Interviewer: The target is a DUF7674 domain-containing protein from Bacteroidota, possibly just one domain of it: MNDFEKLDIFISKIVKDKLYEMVPEYSYYENEETGIYFFMNEFTSALIDEIEQSQSNKFIDNSFEFINSLGESHNLEIVNIVKVGVLEILYTSEKLKREKIEELLSEKLKPIFRSFSKYYY

The starting binder is a nanobody, numbered sequentially: QVQLQESGGGLVQPGGSLRLSCAASGRTDSSYDVSWFRQAPGKEREFVAVALWDLGAAFYADSVQGRFTVSRDDAKNTVYLQMNSLKPEDTAVYYCAIPEGGSYRGPYDYWGQGTQVTVSS

Where is the site?

Designer: It spans the target's helical residues from D3 to K18, plus a helix-loop-helix stretch from L70 to I78. Every structure and outcome here is predicted, and none is measured. Each mutant is compared with the parent, the best design so far.

Interviewer: In the binder's CDR3, G102 hydrogen-bonds to target L76, Y104 contacts F4, L7, D8, I11 and E77, and R105 contacts F4 and D8. With G102->L + Y104->K + R105->W, which way would binding move?

Designer: Sharply downward, the prediction says. K104 pairs with D8 but leaves the hydrophobic patch, W105 loses the salt bridge, and L102 loses the backbone bond. Any of these could contribute.

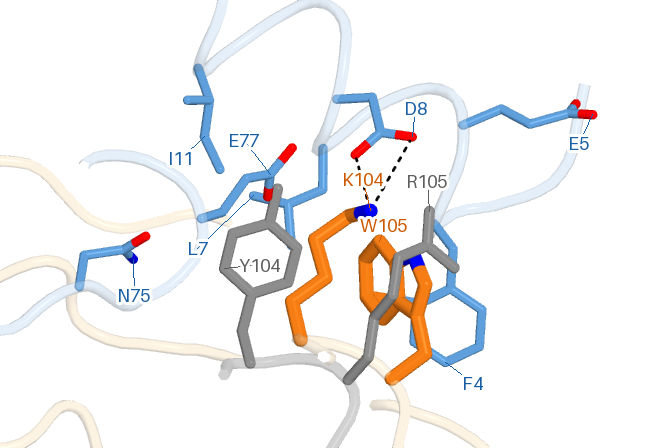
Y104->K + R105->W near target F4, L7 and D8, with old side chains gray, new ones orange and target residues blue. Only one of the repeated predictions is pictured each time, with dashes for its possible hydrogen bonds; some don't hold up in repeat predictions, and the text doesn't count them.

Interviewer: Binder F59, in CDR2, rests on target K6, L7 and F10. Would F59->Y + Y104->R destabilise the complex?

Designer: Yes, severely, in the prediction. No reliable pose emerges, so contacts can't explain it.

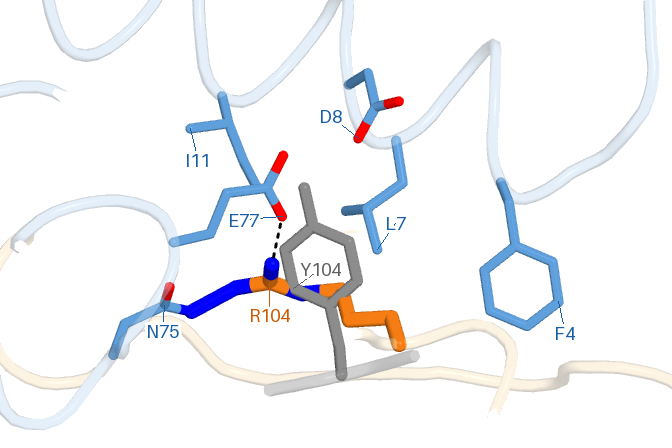
Y104->R with target L7, D8 and E77.

Interviewer: Binder S103 touches target L76 and hydrogen-bonds to E77. Does G102->L + S103->T weaken the interaction?

Designer: Yes, it's predicted to. Both hydrogen bonds survive, though T103 leans on E77 instead of L76. Perhaps this turn suits small residues.

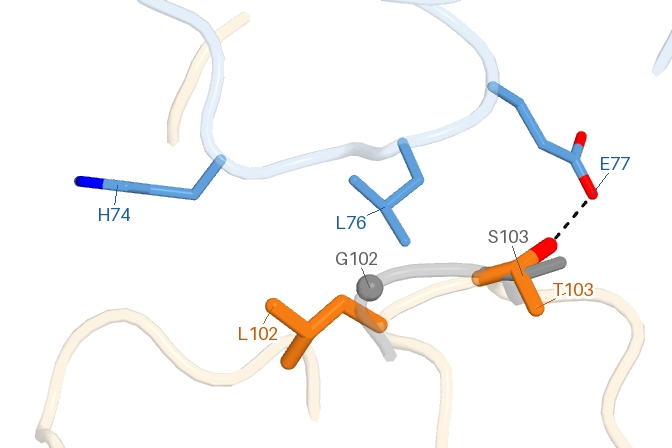
G102->L + S103->T beside target L76 and E77.

Interviewer: Binder D33, in CDR1, hydrogen-bonds to target N75. What's the impact of D33->S + R105->P?

Designer: Predicted binding falls steeply. S33 makes no lasting contact, P105 keeps only F4, and binder S103 and Y104 lose hydrogen bonds. Proline can't pair with D8 and may distort the loop.

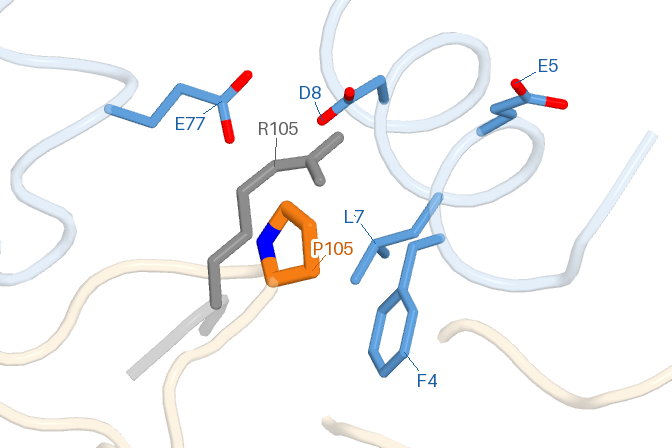
R105->P near target F4 and D8.

Interviewer: In CDR2, D54 hydrogen-bonds to target S73 and H74, while A58 grazes F10. Does D54->N + A58->V damage binding?

Designer: It doesn't; predicted binding improves, making this the parent. N54 bonds to the target's S69 backbone, V58 still grazes F10, and binder L52 and L55 gain I11 and V15. Removing a charge near target E72 may help, though neither swap is isolated.

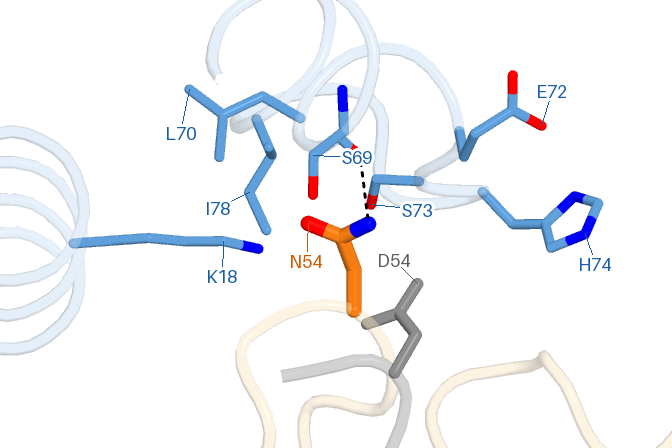
D54->N among target S69, E72 and S73.

Interviewer: Binder L52, in CDR2, lies against target F10 and I11, and R105 still pairs with D8. Where would L52->F + R105->Y take binding?

Designer: Downward, most likely. F52 additionally reaches L7, I14 and I78, but Y105 trades the salt bridge for a hydrogen bond, which may outweigh that.

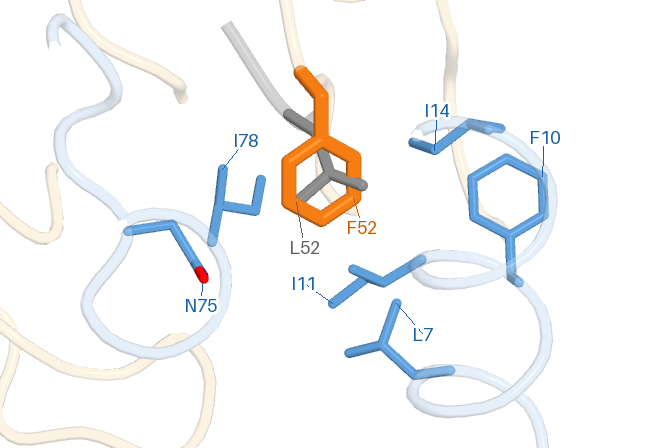
L52->F among target L7, F10, I11 and I14.

Interviewer: Binder S31, in CDR1, hydrogen-bonds to target H74. Would S31->Y + L52->F + F59->Y destabilise the complex?

Designer: No, it's likely stabilised, and becomes the parent. Y31 has no lasting contact, F52 spreads across L7, F10, I11, N75 and I78, and Y59 adds a hydrogen bond to D3. Fuller hydrophobic packing, with R105 intact, plausibly helps.

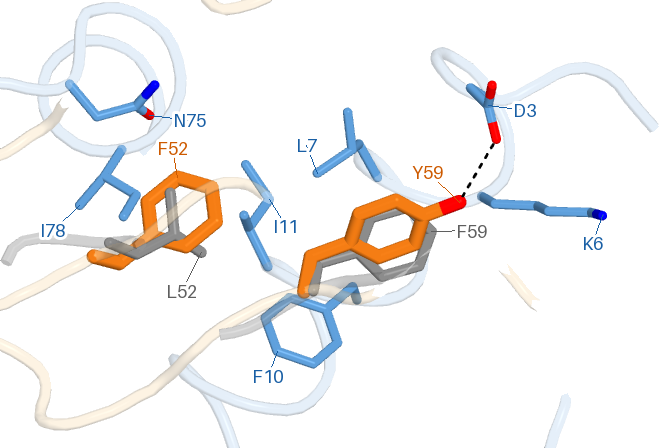
L52->F + F59->Y with target D3, L7, F10 and I11.

Interviewer: Binder Y31 is idle, and L55, in CDR2, touches target I14 and I78. Does Y31->I + L55->M weaken the interaction?

Designer: No, it's predicted to tighten, so both swaps carry forward. I31 rests on H74, and M55 adds V15, K18 and L70. Flexible methionine probably fits between the helices well. Binder Y59 loses its D3 bond.

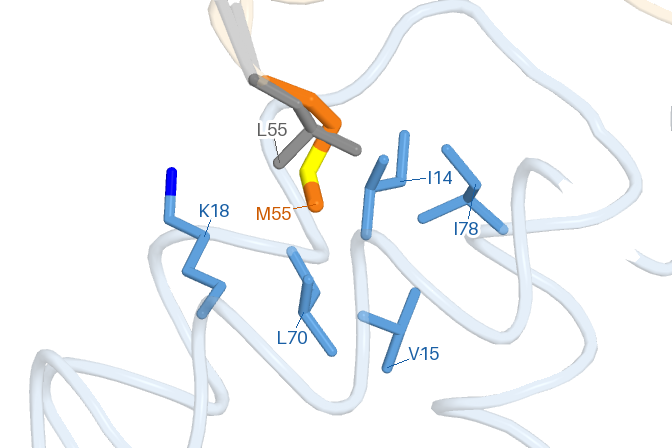
L55->M among target I14, V15, K18, L70 and I78.

Interviewer: Binder Y59 covers target K6, L7 and F10, G102 bonds to N75 and L76, and R105 pairs with D8 and E77. What does Y59->F + G102->R + R105->I do?

Designer: Computed binding strength drops heavily. F59 packs as before. R102 takes over the salt bridges but loses the backbone bonds, and I105 disengages. Relocating the charge apparently doesn't compensate.

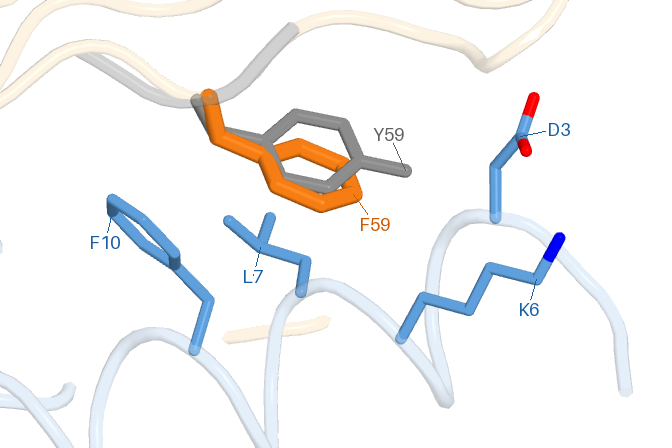
Y59->F against target K6, L7 and F10.

Interviewer: Binder N54 touches target K18, E72 and S73, while Y104 covers L7 and I11 and bonds to D8 and E77. Does N54->D + Y59->W + Y104->R damage binding?

Designer: It does; predicted binding suffers. D54 bonds to S73 and W59 adds D3, but R104 only brushes the target. Losing the tyrosine is my main suspect.

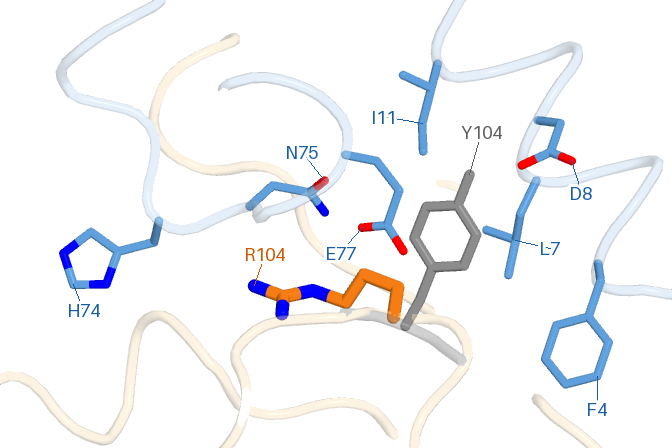
Y104->R near target L7, D8, N75 and E77.

Interviewer: Binder I31 rests on target H74. If the parent acquires I31->L + Y104->L, which way does binding go?

Designer: Probably down. L31 loses H74. L104 keeps L7 and the backbone bond to E77, but loses I11 and D8. Greasiness alone seems insufficient there.

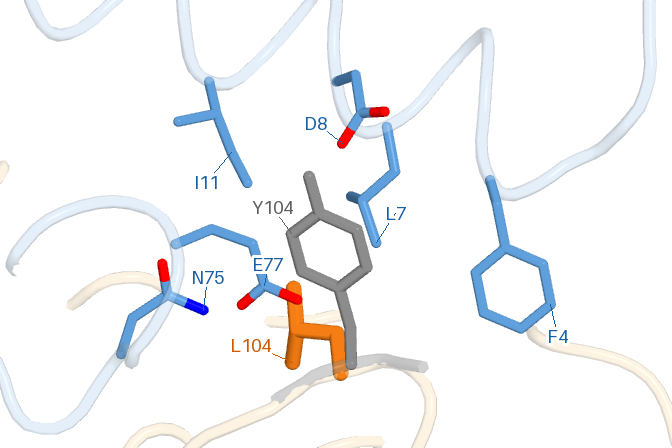
Y104->L near target L7, D8, I11 and E77.

Interviewer: Binder F52 contacts target L7, F10, I11, I14 and N75. Would F52->T + R105->Y destabilise the complex?

Designer: Yes, greatly, by prediction. T52 retains only F10 and I14, Y105 forms no salt bridges, and framework F47 leaves target D3 and F4. Threonine probably underfills the hydrophobic patch.

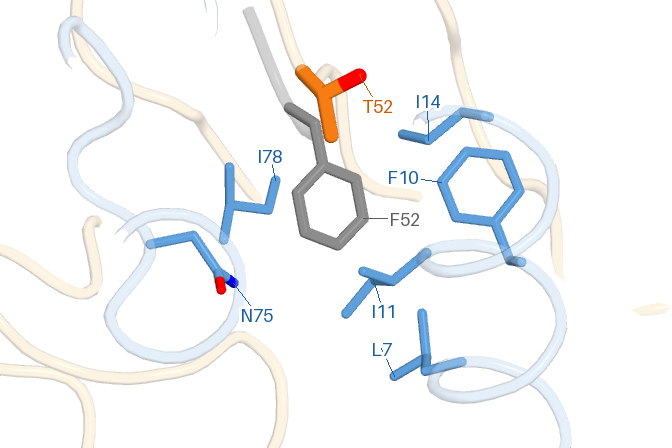
F52->T among target L7, F10, I11 and I14.

Interviewer: Binder G101 skims target L76, next to G102's backbone bonds. Does G101->P + G102->W weaken the interaction?

Designer: Yes, the modelled loss is large. P101 makes no lasting contact. W102 gains H74 and keeps L76, but loses the N75 bond. The loop may need glycine's conformational freedom.

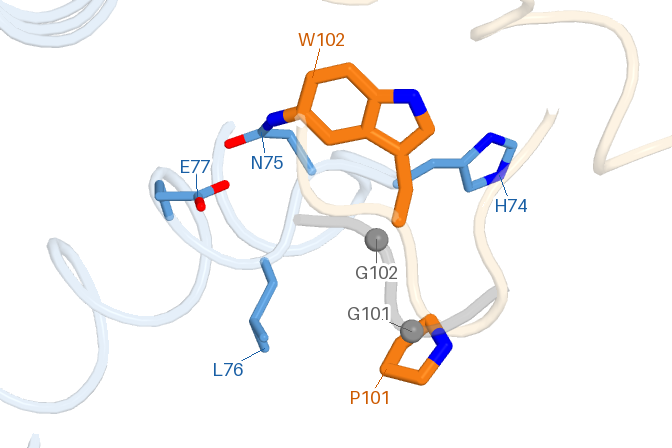
G101->P + G102->W beside target H74, N75 and L76.

Interviewer: Binder N54 lies on target E72 and S73, V58 grazes F10, and G101 skims L76. What's the effect of N54->M + V58->H + G101->V?

Designer: Predicted binding decreases sharply. H58 still grazes F10, and V101 is disengaged. M54 enters the pocket held by binder M55, which loses V15, so the methionines may compete.

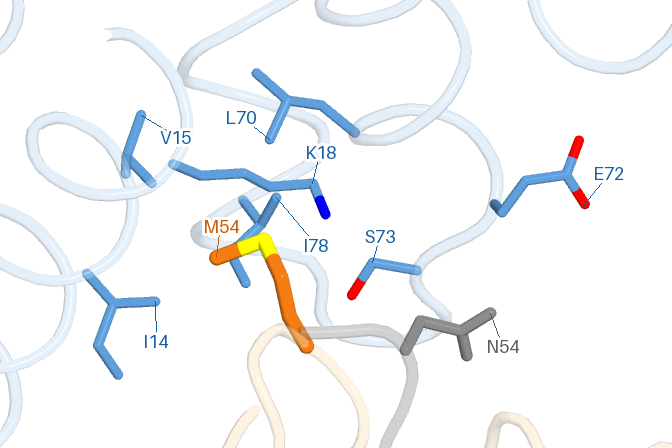
N54->M among target I14, V15, K18, L70 and I78.

Interviewer: Both binder tyrosines, Y59 and Y104, touch target L7. Does Y59->W + Y104->K damage binding?

Designer: Badly, the prediction says. W59 exchanges K6 for D3, and K104 holds no steady contact. Despite the nearby acids, a positive charge seems a poor substitute for that ring.

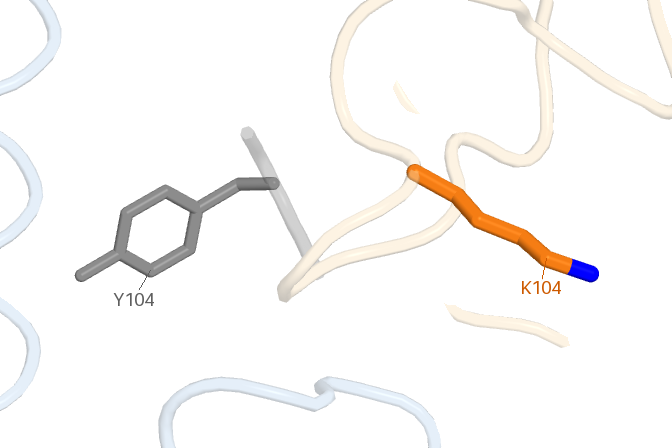
Y104->K, with the parent overlaid on the mutant's pose and no target residue near enough to draw.

Interviewer: Binder N54 contacts target K18, E72 and S73, and S103 contacts L76 and E77. Where would N54->S + S103->V move binding?

Designer: Far downward, most likely. S54 keeps only the backbone bond to K18. V103 lacks a hydroxyl for E77, and neighbouring Y104 loses its E77 bond too, suggesting the loop shifts.

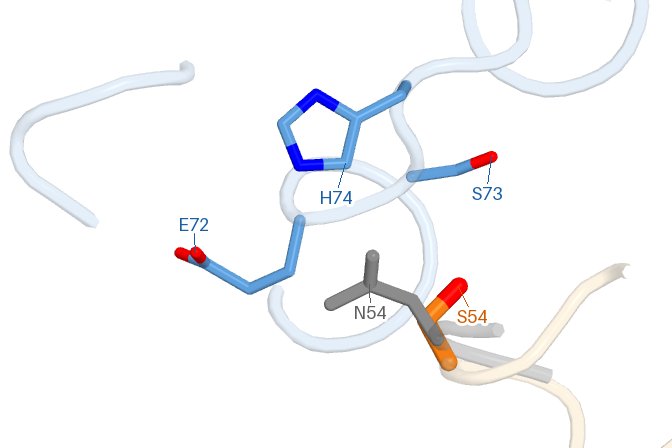
N54->S near target E72, S73 and H74.

Interviewer: Binder Y59 covers target K6, L7 and F10, and R105 holds F4, D8 and E77. Would Y59->R + R105->P destabilise the complex?

Designer: Yes, severely, as computed. There's no trustworthy pose to interpret, though the swaps remove an aromatic contact and the salt bridges together.

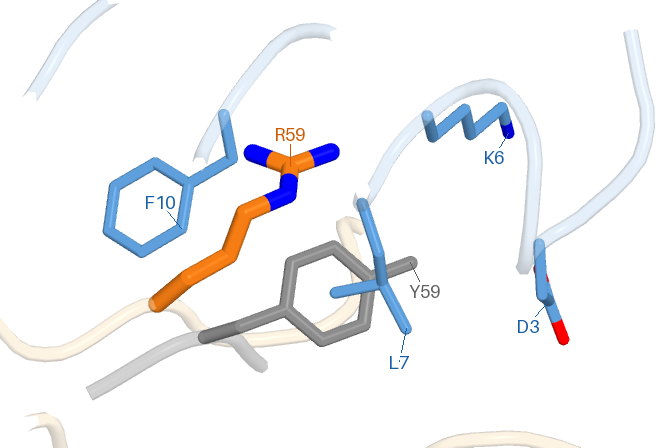
Y59->R with target K6, L7 and F10.

Interviewer: Which design comes out best overall?

Designer: The one carrying S31->I + L52->F + D54->N + L55->M + A58->V + F59->Y: QVQLQESGGGLVQPGGSLRLSCAASGRTDSIYDVSWFRQAPGKEREFVAVAFWNMGAVYYADSVQGRFTVSRDDAKNTVYLQMNSLKPEDTAVYYCAIPEGGSYRGPYDYWGQGTQVTVSS

It is predicted to bind far better than the start, with a confidently modelled interface.

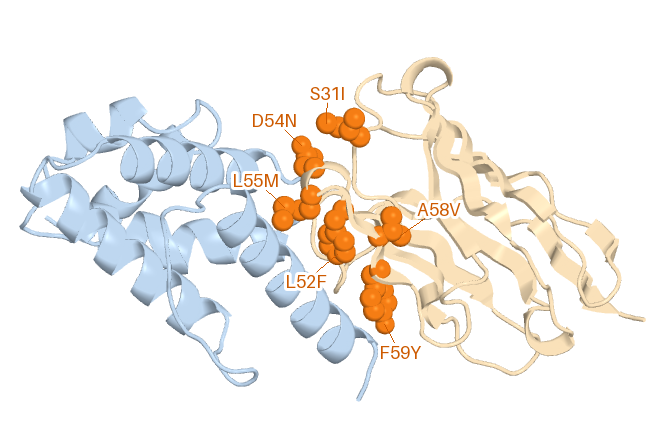
The final complex, with the target pale blue, the binder pale orange and changed side chains as orange spheres.

Interviewer: So what does this target want from a binder?

Designer: The predictions favor covering its hydrophobic helix face: binder F47 on target F4 and L7, aromatics at binder 52 and 59 around L7 and F10, and M55 reaching V15, L70 and I78. Around the edge, they favor binder I31 on H74, N54 beside S73 and D62 paired with K6.

In CDR3, they favor glycines at 101 and 102, S103's hydroxyl for target E77, Y104 for both packing and hydrogen bonding, and R105 for D8 and E77. They argue against prolines or added bulk in that turn, a charge at 104, losing the arginine at 105, or a small residue at 52. Every mutant that alters CDR3 is predicted to be worse, but swaps always come in groups, so each single-position preference remains an inference.